Side-chain substitutions in a minibinder against a putative pterin-4-alpha-carbinolamine dehydratase

The target was a putative pterin-4-alpha-carbinolamine dehydratase from Sphaerotilus, possibly one domain of the full protein. The site comprised helical surface, neighbouring strands and their connecting loops. All structures and outcomes described here were predicted by computation, and none was measured.

Target sequence: MQHQDLLDPDALRLALAELPLWTLDTERGTLTRRLRFASFAEAFGFMAEIALHAERHDHHPEWFNVYNRVDVAWTSHDVQGVSARDVVMARLCDAAAARRLQTPAP

Starting sequence of the 92-residue binder: SKEIEKVRQKVIDEIEKFRKENPSIKIEYELKIDEKIPLNKLIVRFINKNDPDDEQEVNIALVPDKNGIVLVKFEGEVGGIEFPLEIEEKVQ

Predicted starting complex, target first:
């Protein structure tokens, strides 16, 4: 079954080349990244920013947080895999993380 | 392809240079080929020997764009040590 949001394989390959900190699991249909922040406050601020993007895009993560660690997973249940929506959210996550992880800190 | 394998080796050479300069970091490699989405990935794990929970996994996709260019660009950090890599190669 095809869905308008389903990425064709070549587009997905190119998108993933730009997302090296994200892991694709084709069997589970997930795109995941493990983030470690300087503090709980920074981790929570990241999650709060992503939550606002999630509501705006009507696309929400599956995630886990303990203290300064956030494990984020994106998947599109309606197409049972990774869609363009997941890639958009992963890019937003990268931008939000970059602002909080600050390089070349410390 | 032989061109992609050359790029992969160039990436490995740069990572091995990093490993030699940073003996506190353990590096593990995995070549993964996904038949469902044909994607050649070199998975590299950078692990802090002094804190094994401090690790970074990088998924390097060796995919030529429409101009035949493979761009490998990422930044990683383990144990406060940054590992920036940027390699651009034209393959045919």
């Amino acid at each position: 079954m095809q869905h308008q949001d389903l990425l064709d394989p070549d587009a997905l390959r190119l998108a993933l080349a730009e997302l090296p900190l994200w892991t694709l699991d084709t069997e589970r249909g997930t795109l995941t990244r493990r983030l470690r922040f300087a503090s709980f406050a920074e981790a929570f601020g990241f999650m709060a920013e992503i939550a606002l993007h999630a509501e705006r895009h009507d696309h929400h993560p599956e995630w886990f947080n303990v203290y300064n660690r956030v494990d984020v997973a994106w998947t599109s249940h309606d197409v049972q895999g990774v869609s363009a929506r997941d890639v958009v959210m992963a890019r937003l996550c990268d931008a939000a993380a970059a602002r909080r992880l600050q390089t070349p800190a410390p | 392809s032989k061109e992609i394998e050359k790029v992969r080796q160039k990436v490995i050479d740069e990572i091995e240079k990093f490993r030699k300069e940073n003996p506190s970091i353990k590096i593990e490699y995995e070549l993964k080929i996904d038949e469902k989405i044909p994607l050649n990935k070199l998975i590299v794990r950078f692990i802090n020997k002094n804190d094994p929970d401090d690790e970074q996994e990088v998924n390097i996709a060796l995919v030529p764009d429409k101009n035949g260019i493979v761009l490998v660009k990422f930044e990683g950090e383990v144990g406060g040590i940054e590992f920036p890599l940027e390699i651009e190669e034209k393959v045919q």

In the starting model, the binder's third strand ran along the target, with Asn59 bonded backbone to backbone with target Pro20 and Glu55 forming a salt bridge with target Arg34. Binder loops lay against target Leu12, Arg13, Ala17 and Thr26. Each mutant was made from the best design so far, called the incumbent, and compared with it.

The first mutant was A61P+K73R. Binder Ala61, in a loop, had rested on target Ala17, while Lys73, on the fourth strand, had only grazed target Pro20. The mutant was predicted to underperform the incumbent. It yielded no reliable binding pose, and this comparison alone could not say which substitution was responsible.

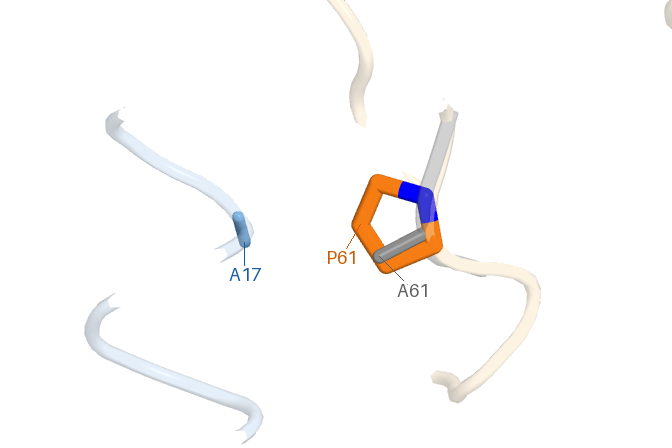
A61P beside target Ala17, with the old side chain gray, the new one orange and target residues blue. The close-ups each come from a single predicted structure, whose polar contacts are dashed; some don't hold up in repeat predictions, and the text doesn't count them.

K73R was then made alone, at the lysine that grazed target Pro20. With it in the sequence, predicted affinity was about unchanged. Arginine kept both the positive charge and the marginal contact, as might be expected of a conservative change at the edge of a site.

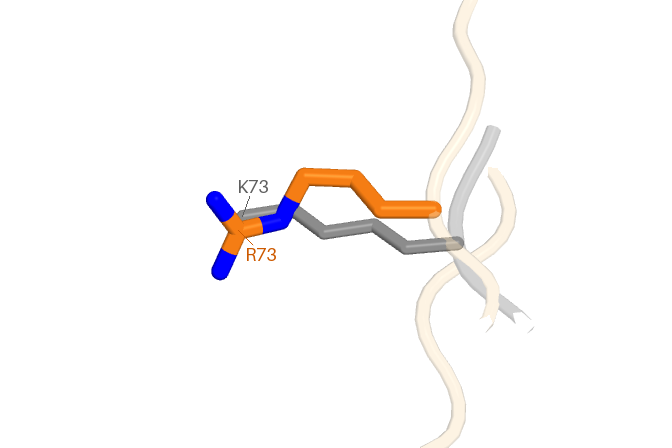
K73R, with no target residue near enough to be drawn.

A61P alone altered the alanine resting on target Ala17. The binder was now predicted to bind less readily. Again no dependable pose emerged, so proline was sufficient to cause a loss. It lacks an amide hydrogen and restricts the backbone, which may have disfavored the shape this loop needed.

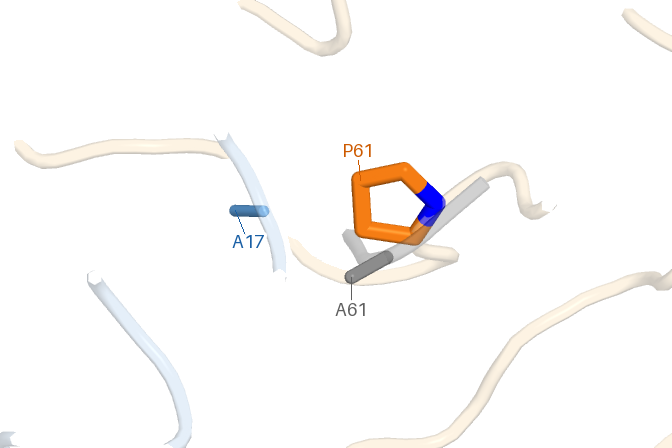
A61P and the neighbouring target Ala17.

E57Y replaced a third-strand glutamate that had hydrogen-bonded to target Thr23. Relative to the incumbent, it made a poorer predicted binder. The model could not place the mutant with confidence; perhaps the bulky ring could not take over the carboxylate's polar contact.

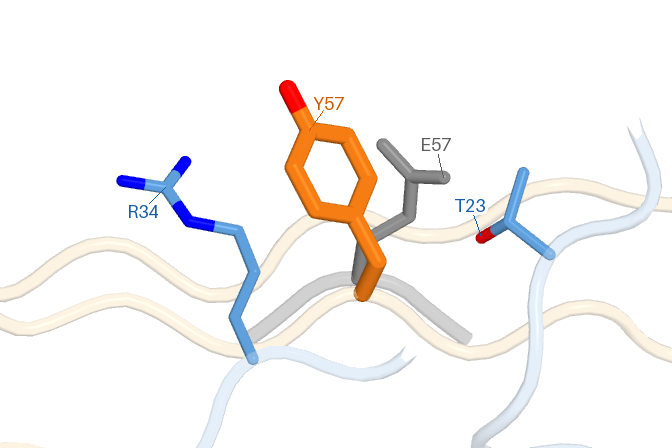
E57Y with target Thr23 and Arg34.

V63T changed a loop valine that had lain against target Arg13. The mutant was predicted to be neither appreciably stronger nor weaker. Thr63 packed on target Ala17, and binder Ile37 gained target Leu24, while Pro38 lost its backbone hydrogen bond to target Arg13. Threonine's similar size probably allowed this even exchange.

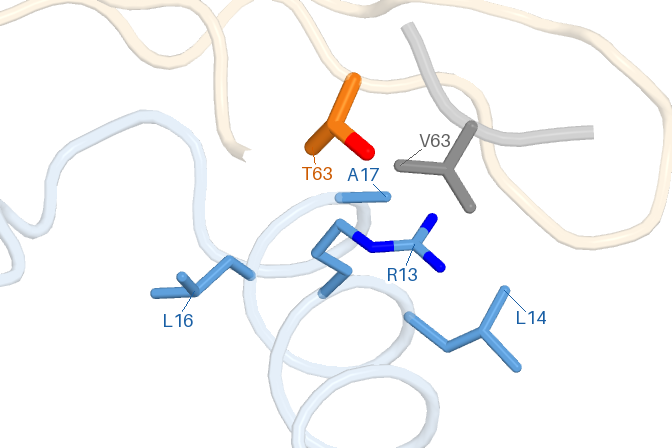
V63T among target Arg13, Leu14, Leu16 and Ala17.

V63Y put tyrosine in place of the same valine against target Arg13. It was predicted to reduce affinity. No trustworthy pose was found, and together with the threonine result this suggested that the position tolerated some polarity better than added bulk.

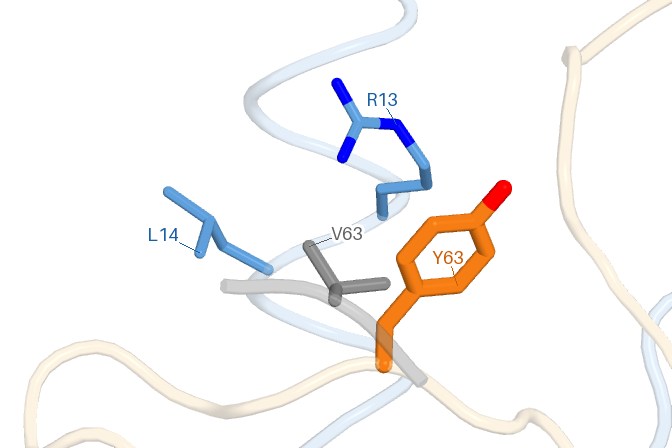
V63Y beside target Arg13 and Leu14.

N59E altered the third-strand asparagine that, besides its backbone bond to target Pro20, had packed on and hydrogen-bonded to target Thr23. The mutant fell below the incumbent in predicted binding. Its placement was uncertain. A longer, charged side chain may have fitted poorly where the two backbones met, particularly with binder Glu57 close by.

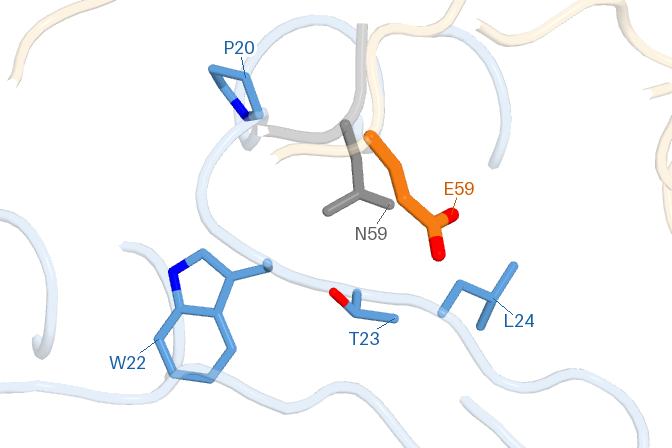
N59E, overlaid on the earlier design's pose, with target Pro20, Trp22, Thr23 and Leu24.

I33N+E82F changed residues on the binder's first and fifth strands, neither of which had touched the target consistently. Predicted affinity was far higher, and the mutant became the incumbent. Asn33 still made no steady contact, but Phe82 packed on target Gln102. Binder Ile37 also gained target Leu24, and Val63 and Asp65 gained target Leu14. The ring plausibly extended the interface onto a further helix, although neither substitution was tested alone and the credit belonged to the pair.

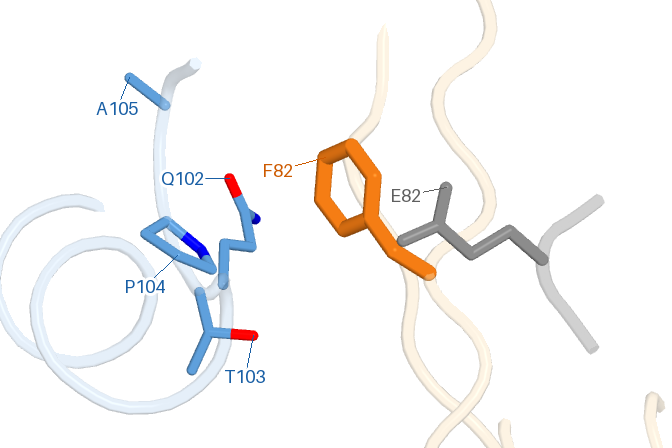
E82F with target Gln102, Thr103, Pro104 and Ala105.

E77W replaced a fourth-strand glutamate that had brushed target Leu101 and Gln102. The binder was now expected to bind far less readily. Trp77 packed on target Phe37, Ala38 and Pro104 and hydrogen-bonded to the backbone of Leu101, but the whole pose shifted. New hydrogen bonds formed with target Leu24, Arg34 and Arg36, while binder Asp54, Gln56 and Glu57 lost their respective contacts with target Arg36, Leu21 and Thr23. Accommodating the indole seemed to have pulled the third strand from a better arrangement.

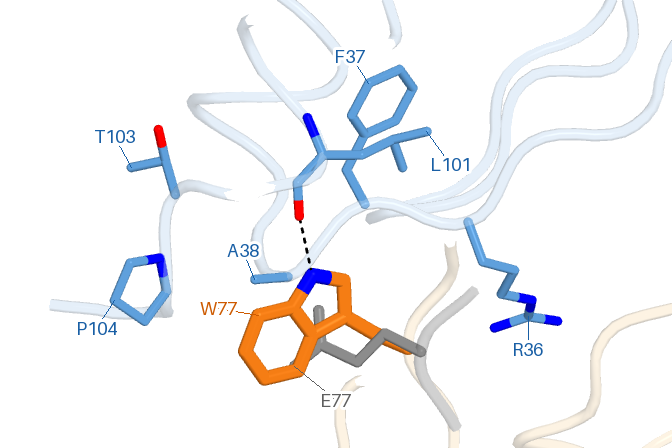
E77W, with the old binder overlaid on the new pose, near target Phe37, Ala38, Leu101 and Pro104.

E75W changed another fourth-strand glutamate, which had hydrogen-bonded to target Gln102. It made a much poorer predicted binder than the incumbent. Trp75 lay on target Ala97, Ala98 and Leu101; binder Val63 gained target Arg13, and Asp65 lost target Leu14. The contacts did not readily explain so large a loss, though the ring may have been too big for the space.

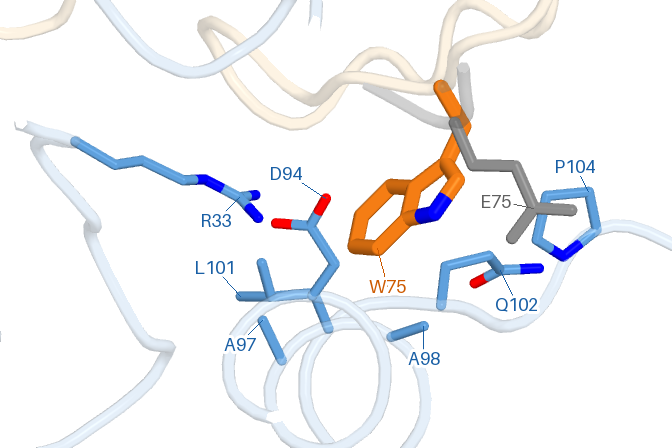
E75W near target Ala97, Ala98, Leu101 and Gln102.

E75V replaced that same glutamate, the partner of target Gln102. This mutant was the stronger binder in the prediction and became the incumbent. Val75 only skimmed target Leu21 and Gln102, but binder Phe82 now packed on target Leu101. The glutamate's hydrogen bond was evidently dispensable, and a small, uncharged side chain may have let the neighbouring surfaces settle together as tryptophan had not.

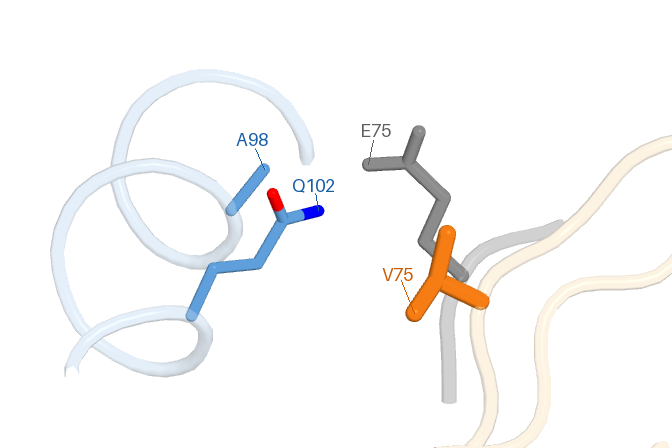
E75V with target Ala98 and Gln102.

A61P+P84Y combined the change at the alanine on target Ala17 with one at a fifth-strand proline that had no steady target contact. The pair was predicted to reduce affinity sharply. No reliable pose was obtained, echoing the earlier Pro61 mutants and leaving the role of Tyr84 unresolved.

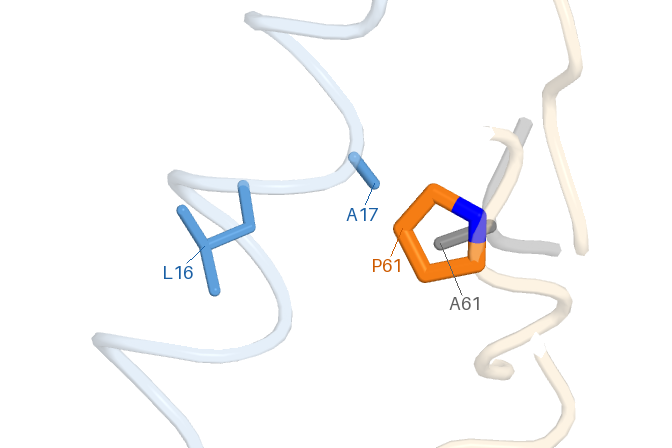
A61P beside target Leu16 and Ala17.

E57Q+P84Y altered the glutamate bonded to target Thr23 along with the same noncontacting proline. The mutant was predicted to underperform the incumbent by a wide margin. Gln57 kept the hydrogen bond, and Tyr84 made no steady contact. Binder Asn59 gained a hydrogen bond to the backbone of target Pro20, while Phe74 lost target Leu21. The lost charge or the lost proline rigidity could have mattered, but the two could not be separated.

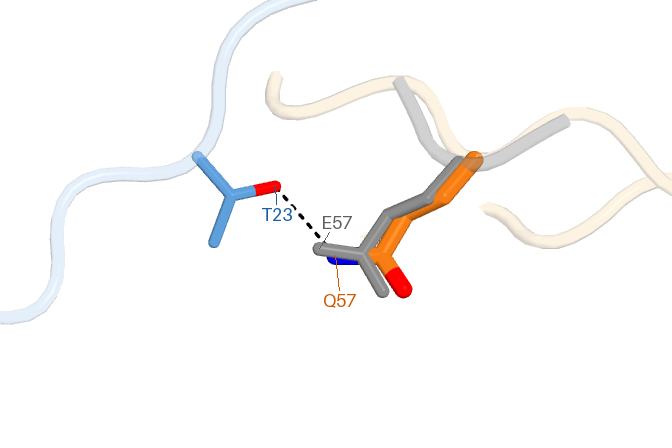
E57Q and target Thr23.

A61P was next made alone in the current incumbent, where the alanine still rested on target Ala17. Predicted affinity was far lower. This time a pose was resolved, with Pro61 on target Ala17, but binder Val63 lost target Leu14 and Ala17, and Leu39 lost target Leu16. Proline appeared to preserve the local contact while disturbing the surrounding packing on the helix.

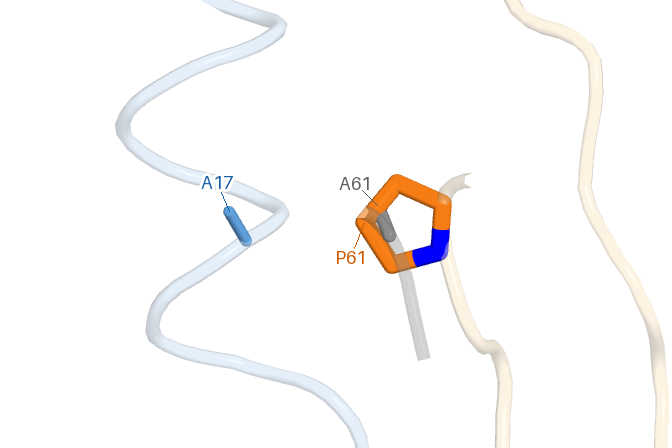
A61P in the current incumbent, with target Ala17.

N50D changed a loop asparagine that had no steady contact with the target. The binder was predicted to bind much as before. Asp50 likewise stayed clear, so the added charge probably lay too far away to matter.

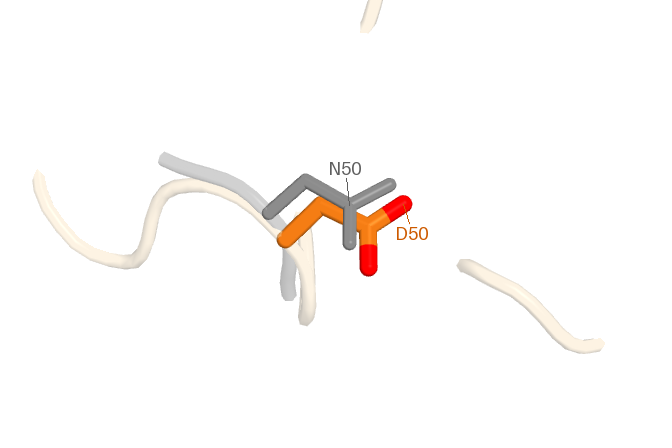
N50D, with no target residue close enough to appear.

F74L replaced the fourth-strand phenylalanine that had covered target Pro20 and Leu21. It made a far poorer predicted binder. Leu74 held no steady contact, and binder Val58, Leu39 and Val63 lost target Leu21, Leu16 and Leu14, respectively. Leucine, though hydrophobic, apparently lacked the reach and flat face that had helped seat the wider interface.

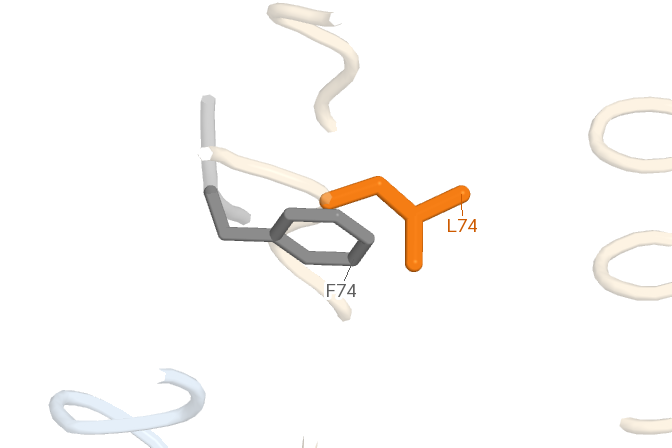
F74L, with the old binder overlaid on the new pose and no target residue within drawing distance.

F74Q put glutamine in place of that ring over target Pro20 and Leu21. The mutant was predicted to be much the weaker binder. It had no credible pose, consistent with a flexible polar amide being ill suited to this nonpolar patch.

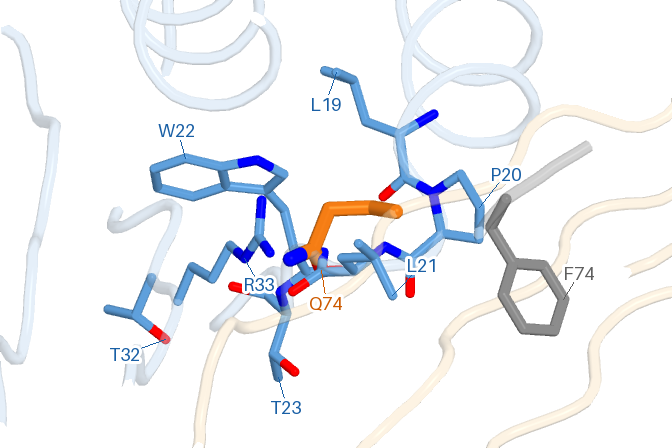
F74Q, overlaid on the earlier design's pose, near target Leu19, Pro20, Leu21 and Trp22.

The best design overall carried I33N+E75V+E82F. Its predicted binding was far better than that of the starting design, and its interface was modelled with confidence.

Final sequence: SKEIEKVRQKVIDEIEKFRKENPSIKIEYELKNDEKIPLNKLIVRFINKNDPDDEQEVNIALVPDKNGIVLVKFVGEVGGIFFPLEIEEKVQ

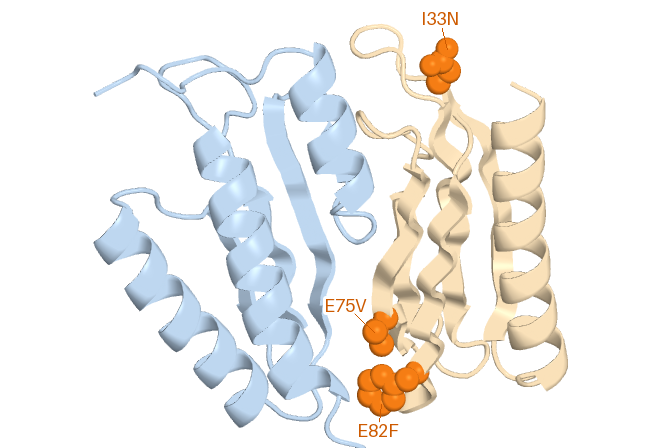
The final complex, with the target pale blue, the binder pale orange and side chains that differ from the start as orange spheres.

The predictions favored a binder that covered target Pro20 and Leu21 with an aromatic ring at position 74, accompanied by Val58, and that met target Thr23 with polar Asn59 and Glu57. Along the same strand, acidic Asp54 and Glu55 paired with target Arg36 and Arg34, although neither was varied. Against the helix bearing target Arg13, Leu14 and Ala17, the models favored alanine at binder position 61 and a compact valine or threonine at 63, with Ile37 and Leu39 packing nearby. Toward target Leu101 and Gln102, they favored a small nonpolar residue at 75 and phenylalanine at 82, the latter tested only together with Asn33.

Conservative changes at binder positions 50 and 73 made little predicted difference. The predictions argued against proline at 61, tyrosine at 57 or 63, glutamate at 59, leucine or glutamine at 74, tryptophan at 75 or 77, and the combination E57Q+P84Y. On this target they favored side chains that fitted the existing pose over large ones that merely added contacts.